A histidine sits on a helix of the bacterial Tol-Pal system-associated acyl-CoA thioesterase, close to a β-strand whose backbone is open to pairing. This was the site covered by a 67-residue minibinder. All structures and binding effects described here were computed, and none was measured in an experiment.

Target sequence: MRANPHLFPVRIYWEDTDGSGIVYHASYLRFAERARTEVLRAAGFEQWSMLEQTGIAFAVRHCVIDFRRSARLDDQLVVETAVTAIGGASLEMLQAIRRNGDDIVTLLLKLACITRDGRAARMPPRLREVFNAIKGQTASHAAE

Starting binder: GTVTEVLSPDKVGESLTLEFDDPQGALAYRDAIRNDTSAPVTVTDKDGKKQKALLDFAENEIYLEKN

The two are predicted to dock like this:
Amino acid sequence: MRANPHLFPVRIYWEDTDGSGIVYHASYLRFAERARTEVLRAAGFEQWSMLEQTGIAFAVRHCVIDFRRSARLDDQLVVETAVTAIGGASLEMLQAIRRNGDDIVTLLLKLACITRDGRAARMPPRLREVFNAIKGQTASHAAE
Amino acid sequence: GTVTEVLSPDKVGESLTLEFDDPQGALAYRDAIRNDTSAPVTVTDKDGKKQKALLDFAENEIYLEKN
């Protein structure tokens, strides 16, 4: 396997945390969204350009988020993103937010392809090929 | 909702299912996270209890509507 898993590093700052330095629950959703943006960017898709060229965007329809441990100010986290299922107009992803290999938060997402106006749309073929390639990358950063 | 509850940041062992029932709700979520605003969501906890909630990305809080 030549491909590395997609990893998005996140340093925790005060703005991410409460007065005690513990990361807010909604902050993890923000970290996950940024990681998904970088997955697309690494595959050659920028979300603004995609919307302008195709009229298609992704929207989260369903997310199971599991808060396993707390993260704190100054923590160095990594968001690992995998594509787990691909439909004609939908995409499923698994994201793990980790500290030193330990799961802090996990997210199981179902995303829909939609138009600017929110109508369901088929995934463009080029984008589908990209997600199939990402899904076919099975290597993870094991044992870390 | 007249009473809200903030989900405590130090609470672990929680699992929430967030649902955006229609495309407008999904777009509102994307816009809220992009613009540091808020979006409504339906939340189901690990015990299957369903309630309305607000995802507030300006304050990074999840406000649960208390019944």
């Amino acid at each position: 396997m030549r491909a590395n898993p997609h990893l998005f590093p996140v340093r925790i700052y005060w703005e991410d945390t409460d007065g005690s330095g513990i990361v807010y629950h909604a902050s993890y959703l923000r970290f996950a969204e940024r990681a998904r943006t970088e997955v697309l960017r690494a595959a050659g898709f920028e979300q603004w350009s995609m919307l302008e060229q195709t009229g298609i965007a992704f929207a989260v329809r369903h997310c199971v988020i599991d808060f396993r441990r707390s993260a704190r100010l100054d923590d160095q986290l990594v968001v690992e993103t995998a594509v787990t299922a691909i439909g004609g107009a939908s995409l499923e992803m698994l994201q793990a937010i980790r500290r030193n290999g330990d799961d802090i938060v996990t997210l199981l997402l179902k995303l829909a392809c939609i138009t600017r106006d929110g109508r369901a749309a088929r995934m463009p073929p080029r984008l589908r090929e990209v997600f199939n390639a990402i899904k076919g990358q099975t290597a993870s950063h094991a044992a870390e | 909702g007249t009473v809200t509850e903030v989900l405590s940041p130090d609470k672990v062992g929680e699992s929430l299912t967030l649902e955006f029932d229609d495309p407008q709700g999904a777009l509102a979520y994307r816009d809220a996270i992009r613009n540091d605003t808020s979006a409504p969501v339906t939340v189901t906890d690990k015990d299957g209890k369903k309630q309305k909630a607000l995802l507030d990305f300006a304050e990074n809080e999840i406000y649960l509507e208390k019944n």

In the starting model, the binder's second strand ran along target residues R61 to F67, held by backbone hydrogen bonds. The loop before it lay against target H25, while the binder's helix and later segments reached target I114, R30 and Y24. Each trial mutated the best design so far, called the parent.

Trial 1 made D10F/D36Y, which lost to the parent on predicted affinity. In the binder's loop, the new phenylalanine traded contact with target I22 for H25 and F67, and binder L7 and S8 let go of H25. In another loop, Y36 still touched target R30 but could not keep the aspartate's salt bridge. Either disturbance may have been responsible.

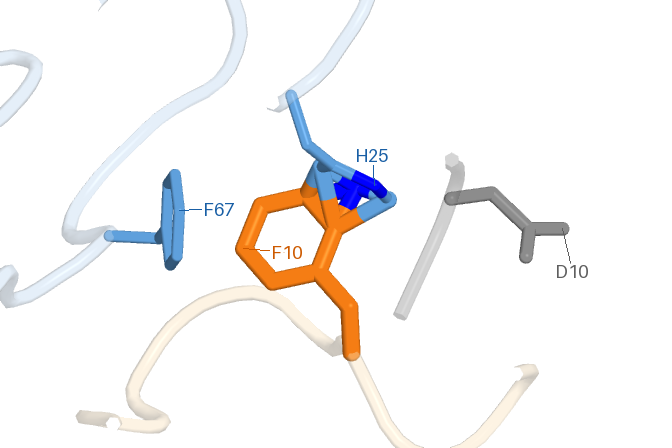
D10F near target H25 and F67, with the old binder laid onto the new pose, the old side chain gray, the new one orange and target residues blue. These views use one predicted model apiece and draw its polar contacts as dashes; the description keeps to bonds found in a majority of the models.

Trial 2, K11V/F20Y/Y29R, was dropped, as it was predicted to bind far worse. Binder F20, on the pairing strand, had rested against target V60 and R61. Tyrosine kept the strand pairing but lost that packing, suggesting that its hydroxyl fitted poorly. Loop residue 11 retained its backbone bond to target H25, and helix residue 29 added one to the backbone of target V60, though neither mutation can be cleared of blame.

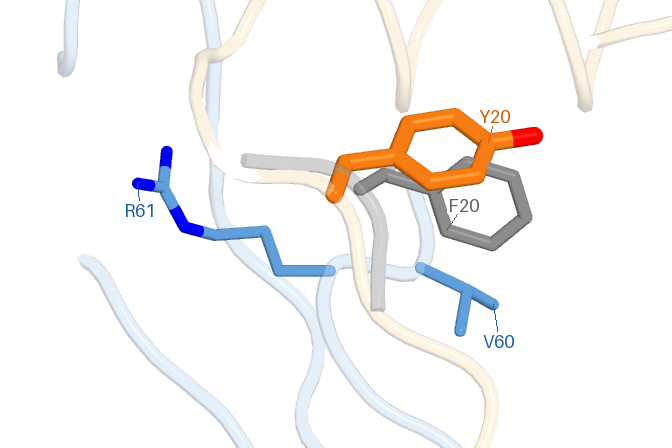
F20Y beside target V60 and R61.

Trial 3 introduced E61R, and the computed verdict was stabilizing for binding. On the binder's fifth strand, glutamate had only leaned on target Y24, whereas arginine, longer and rich in donors, also hydrogen-bonded to it. Neighbouring binder N60 gained contacts with target A26 and S27, so the whole segment may have seated better. E61R was carried forward.

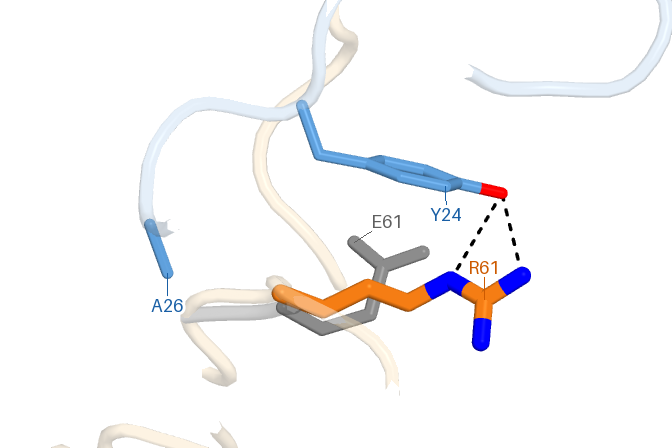
E61R with target Y24 and A26.

With V12W/N60D in trial 4, the binder was expected to hold the target about as before. Binder D60 turned a hydrogen bond with target R30 into a salt bridge and bonded to S27, but lost its link to the E15 backbone. The loop tryptophan left target R68 and reached F67 and S70. These exchanges may have cancelled out, and the parent stayed.

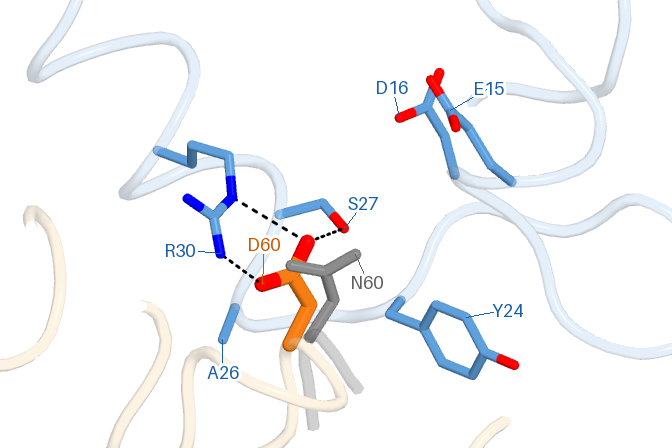
N60D among target E15, D16, Y24, A26, S27 and R30.

In trial 5, L7A/R61E fell behind the parent on modelled affinity. Alanine in the binder's loop scarcely reached target H25, where leucine had packed, and the restored glutamate lost the hydrogen bond to target Y24. Undoing the earlier gain could account for the result, leaving the cost of L7A uncertain.

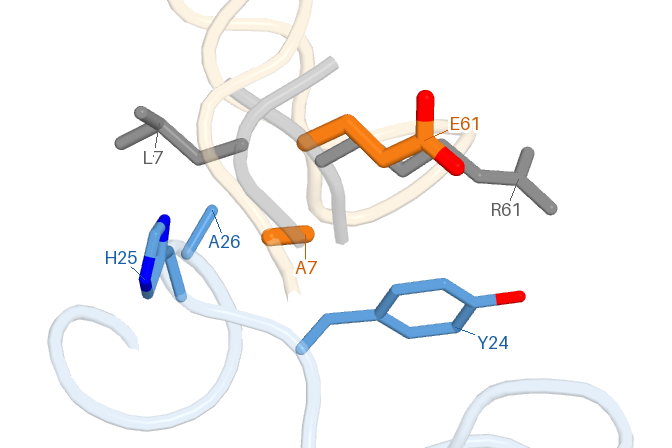
R61E and L7A near target Y24, H25 and A26.

Trial 6, D10S/P23F/L55I, was a keeper, predicted to bind better. On the binder's helix, proline had touched only target G118, but phenylalanine spread across R61, A112, I114 and G118 to A120. Loop position 10 remained at the fringe, and fourth-strand position 55 still met target L29. Covering a broad patch with a hydrophobic ring was the likeliest benefit, although it was not isolated. All three mutations entered the parent.

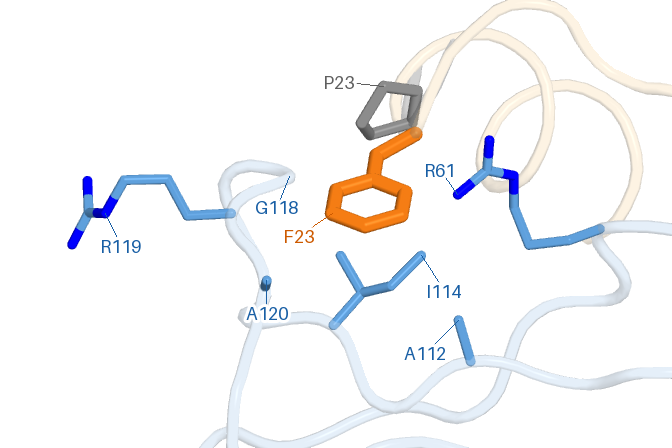
P23F with target R61, A112, I114, G118, R119 and A120.

Trial 7 tested L7A/V12A, which the prediction judged destabilizing for binding. Both mutations shortened side chains in the binder's loop. Position 7 lost steady contact with target H25, and position 12 only grazed the region around target R68 and R69, where valine had nestled. Less buried surface is a plausible cause, but the two effects were not separated.

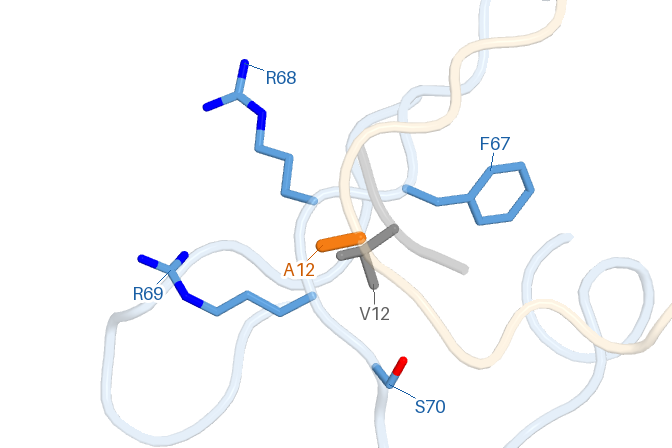
V12A beside target F67, R68, R69 and S70.

Once E19Y/D21H/I33E was made in trial 8, the modelled binder held the target more loosely. On the binder's helix, I33 had packed against target E33. Glutamate there brought two negative charges together, which probably repelled each other. The other mutations changed little locally: strand residue 19 still lay on target H62, and loop residue 21 still just brushed target R61.

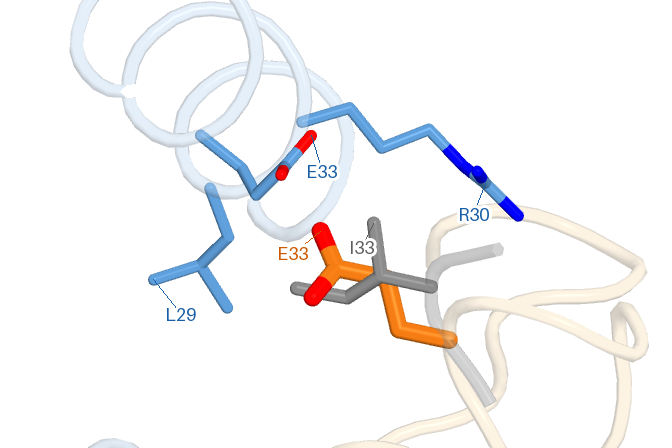
Binder I33E near target L29, R30 and E33.

In trial 9, V12G/F20M beat the parent on predicted affinity. Methionine kept the packing against target V60 and R61 and gained a backbone hydrogen bond to the latter, perhaps because a flexible chain settled more easily than a ring. Glycine gave up most contact with target R68 to S70, but nearby binder S10 now reached target H25 and F67, and binder E14 hydrogen-bonded to H25. The pair was retained, with the share of each unresolved by this trial.

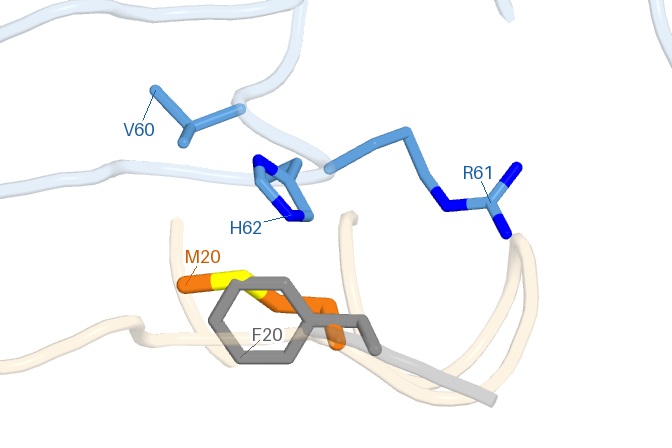
F20M with target V60, R61 and H62.

Trial 10, S10D/F23D, was discarded for weaker predicted binding. Aspartate on the binder's helix formed a salt bridge with target R61 and still touched I114, yet abandoned G118 to A120. In the loop, D10 lost serine's contacts with target H25 and F67. A new charge pair apparently could not repay the packing lost at the two sites.

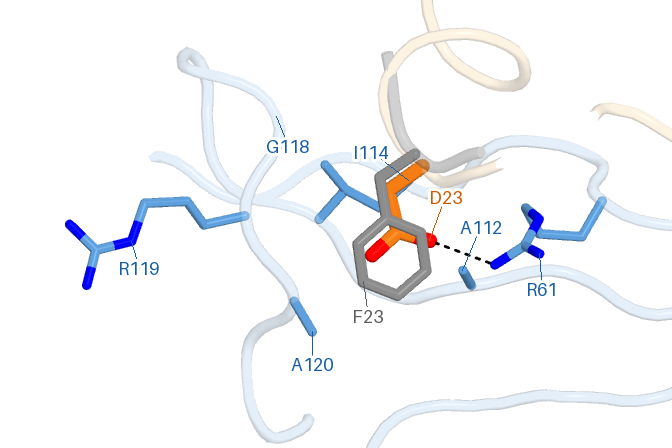
F23D with target R61, A112, I114, G118, R119 and A120.

Trial 11 made L16W, and the computed verdict was neutral for binding. On the pairing strand, tryptophan preserved leucine's backbone bond to target I65 and its contact with F67, and also reached H25. However, binder E14 stopped packing on that histidine, and other contacts slipped near target V60 and R61. The extra bulk seemed only to redistribute contact, and leucine stayed.

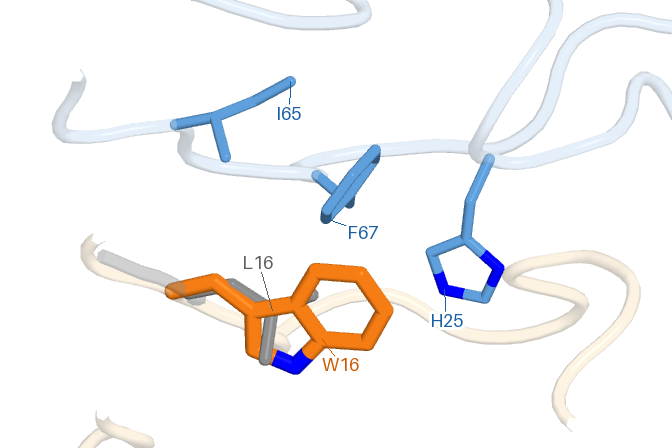
L16W beside target H25, I65 and F67.

With G12W/L16D in trial 12, the binder was predicted to grip far more loosely. Aspartate lost leucine's packing on target F67, and its backbone paired with F67 in place of I65. The loop tryptophan made broad contact, including target H25, Y28 and F67, while binder S10 lost its hold there. Charge at a hydrophobic strand position probably hurt, and crowding of the loop may have added to it.

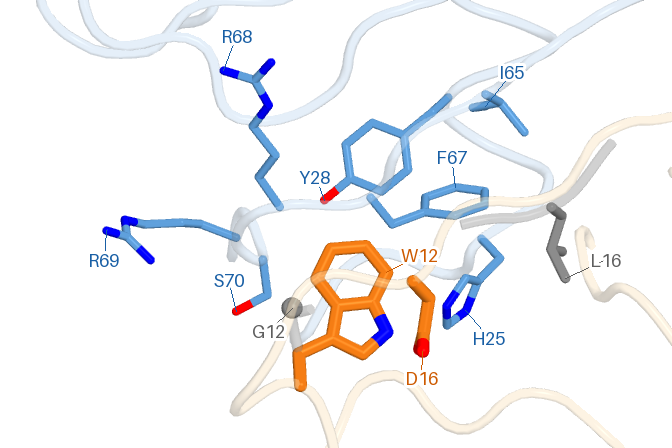
G12W and L16D among target H25, Y28, I65, F67, R68, R69 and S70.

In trial 13, L18Y/E19Q/R30Y lost heavily to the parent on modelled affinity. On the binder's helix, R30 had lain across target A57 and A59 and hydrogen-bonded to the F58 backbone; tyrosine kept only A57. On the strand, Y18 still met target L29 and added C63 and I65, while Q19 stayed on H62. The lost arginine contacts or strain from the larger residue 18 could explain the drop.

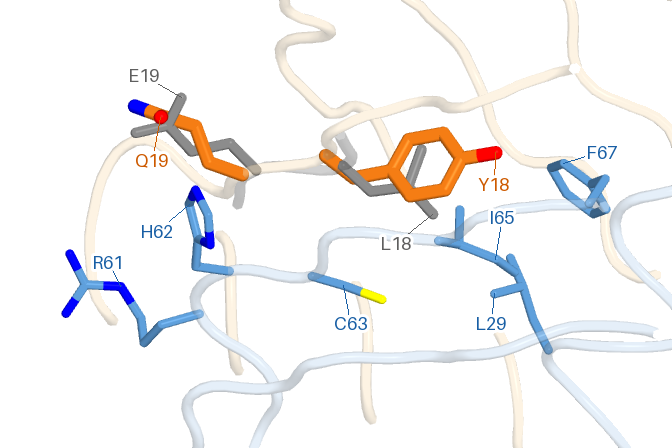
L18Y and E19Q with target L29, R61, H62, C63, I65 and F67.

Trial 14, S10D/E14Y/L16K, was rejected, with much poorer binding expected. Lysine kept the strand's backbone bond to target I65 but lost the packing on F67, and D10 again withdrew from target H25 and F67. Strand residue Y14 preserved most of glutamate's contacts. Both charges at binder position 16 had now accompanied large losses, suggesting a need for a hydrophobic residue, although neither was tested alone.

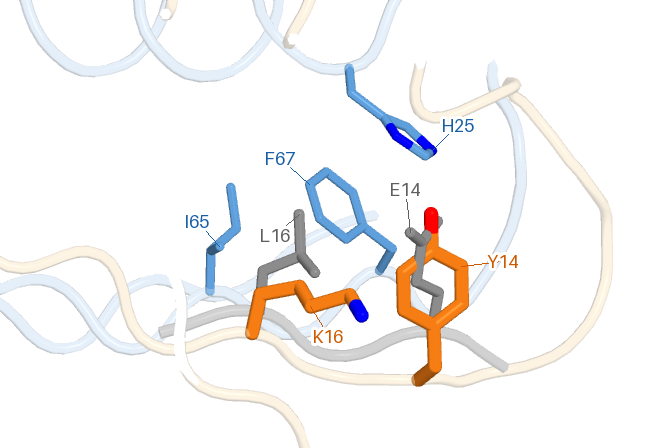
E14Y and L16K near target H25, I65 and F67.

Trial 15 combined L7K/I33W, computed to be strongly destabilizing for binding. Lysine hardly touched target H25, and the binder's loop rearranged, with V6 and S8 engaging the histidine as S10 left it. On the helix, tryptophan met target R30 and E33 just as isoleucine had. The loop change may have been costly, but the contacts did not readily explain so large a loss.

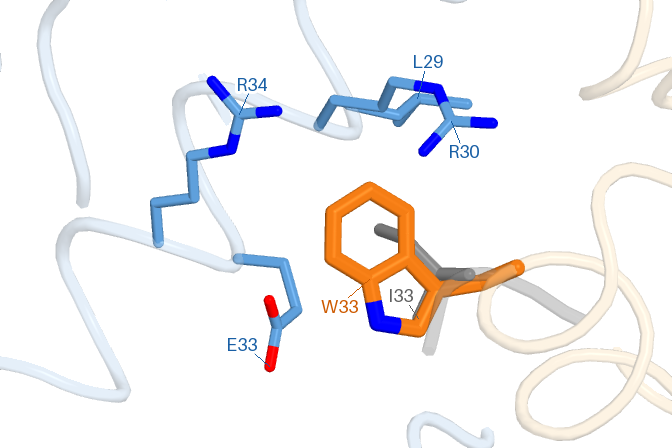
Binder I33W beside target L29, R30, E33 and R34.

After R61E alone in trial 16, the binder was predicted to hold the target less tightly. The arginine had packed on target Y24, whereas glutamate found no lasting partner. This agreed with trial 3. Because this parent already lacked the hydrogen bond to Y24, arginine's advantage probably did not rest on that bond alone.

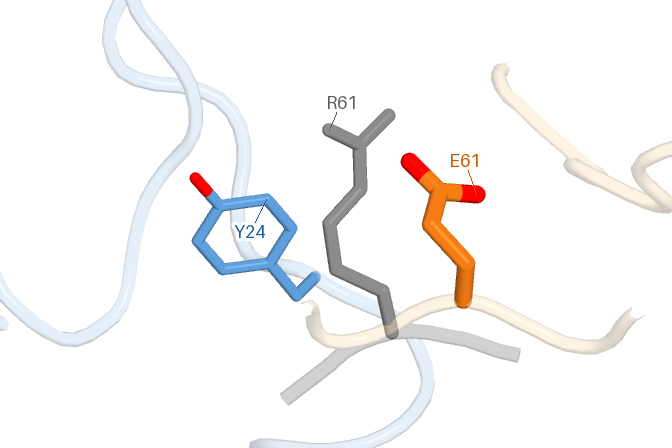
Binder R61E next to target Y24.

In trial 17, M20F trailed the parent on predicted affinity. This single reversal showed that methionine itself was favored at this strand position. Both residues made the same contacts with target V60 and R61, so those did not explain the preference. Binder R30 lost its bond to the target F58 backbone, which may reflect a subtle change in fit.

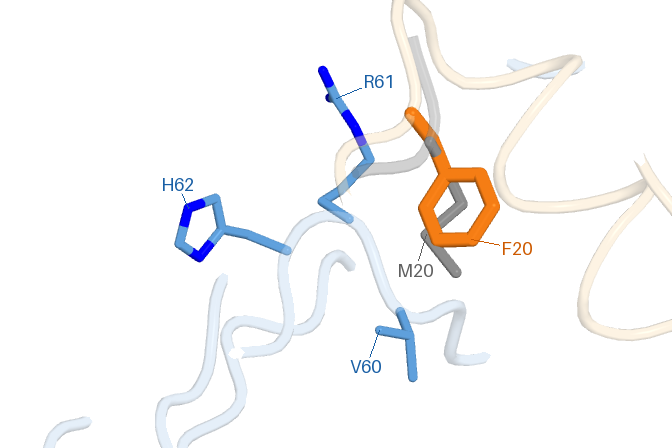
M20F with target V60, R61 and H62.

The best design overall came from trial 9 and carried D10S/V12G/F20M/P23F/L55I/E61R. It was predicted to bind far better than the starting binder, with a confidently modelled interface.

Final binder: GTVTEVLSPSKGGESLTLEMDDFQGALAYRDAIRNDTSAPVTVTDKDGKKQKALIDFAENRIYLEKN

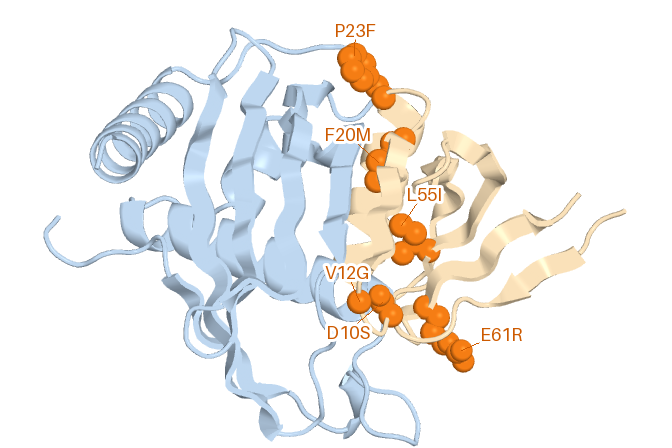
The whole final complex, with the target pale blue, the binder pale orange and side chains that differ from the start as orange spheres.

For this target, the predictions favored a binder strand paired along target R61 to F67, with hydrophobic side chains at binder positions 16, 18 and 20. Leucine or tryptophan served at 16 against target F67, leucine remained at 18 against target L29, and methionine outperformed phenylalanine at 20. Arginine was preferred to glutamate at binder position 61, beside target Y24. The preferences at 20 and 61 were the firmest, since single mutations isolated them.

Combined mutations pointed to phenylalanine at binder position 23, covering the patch around target I114, and to leucine at 7 with small residues at 10 and 12 in the loop by target H25. They also supported keeping binder R30 near target F58, binder I33 against target E33, and the salt bridge from binder D36 to target R30. The predictions argued against charge at binder position 16, acidic residues at 23 or 33, tyrosine at 20, and alanine or lysine at 7. Bulky aromatics at 18 or 33 appeared only in much weaker modelled binders, even though they kept or extended their own contacts.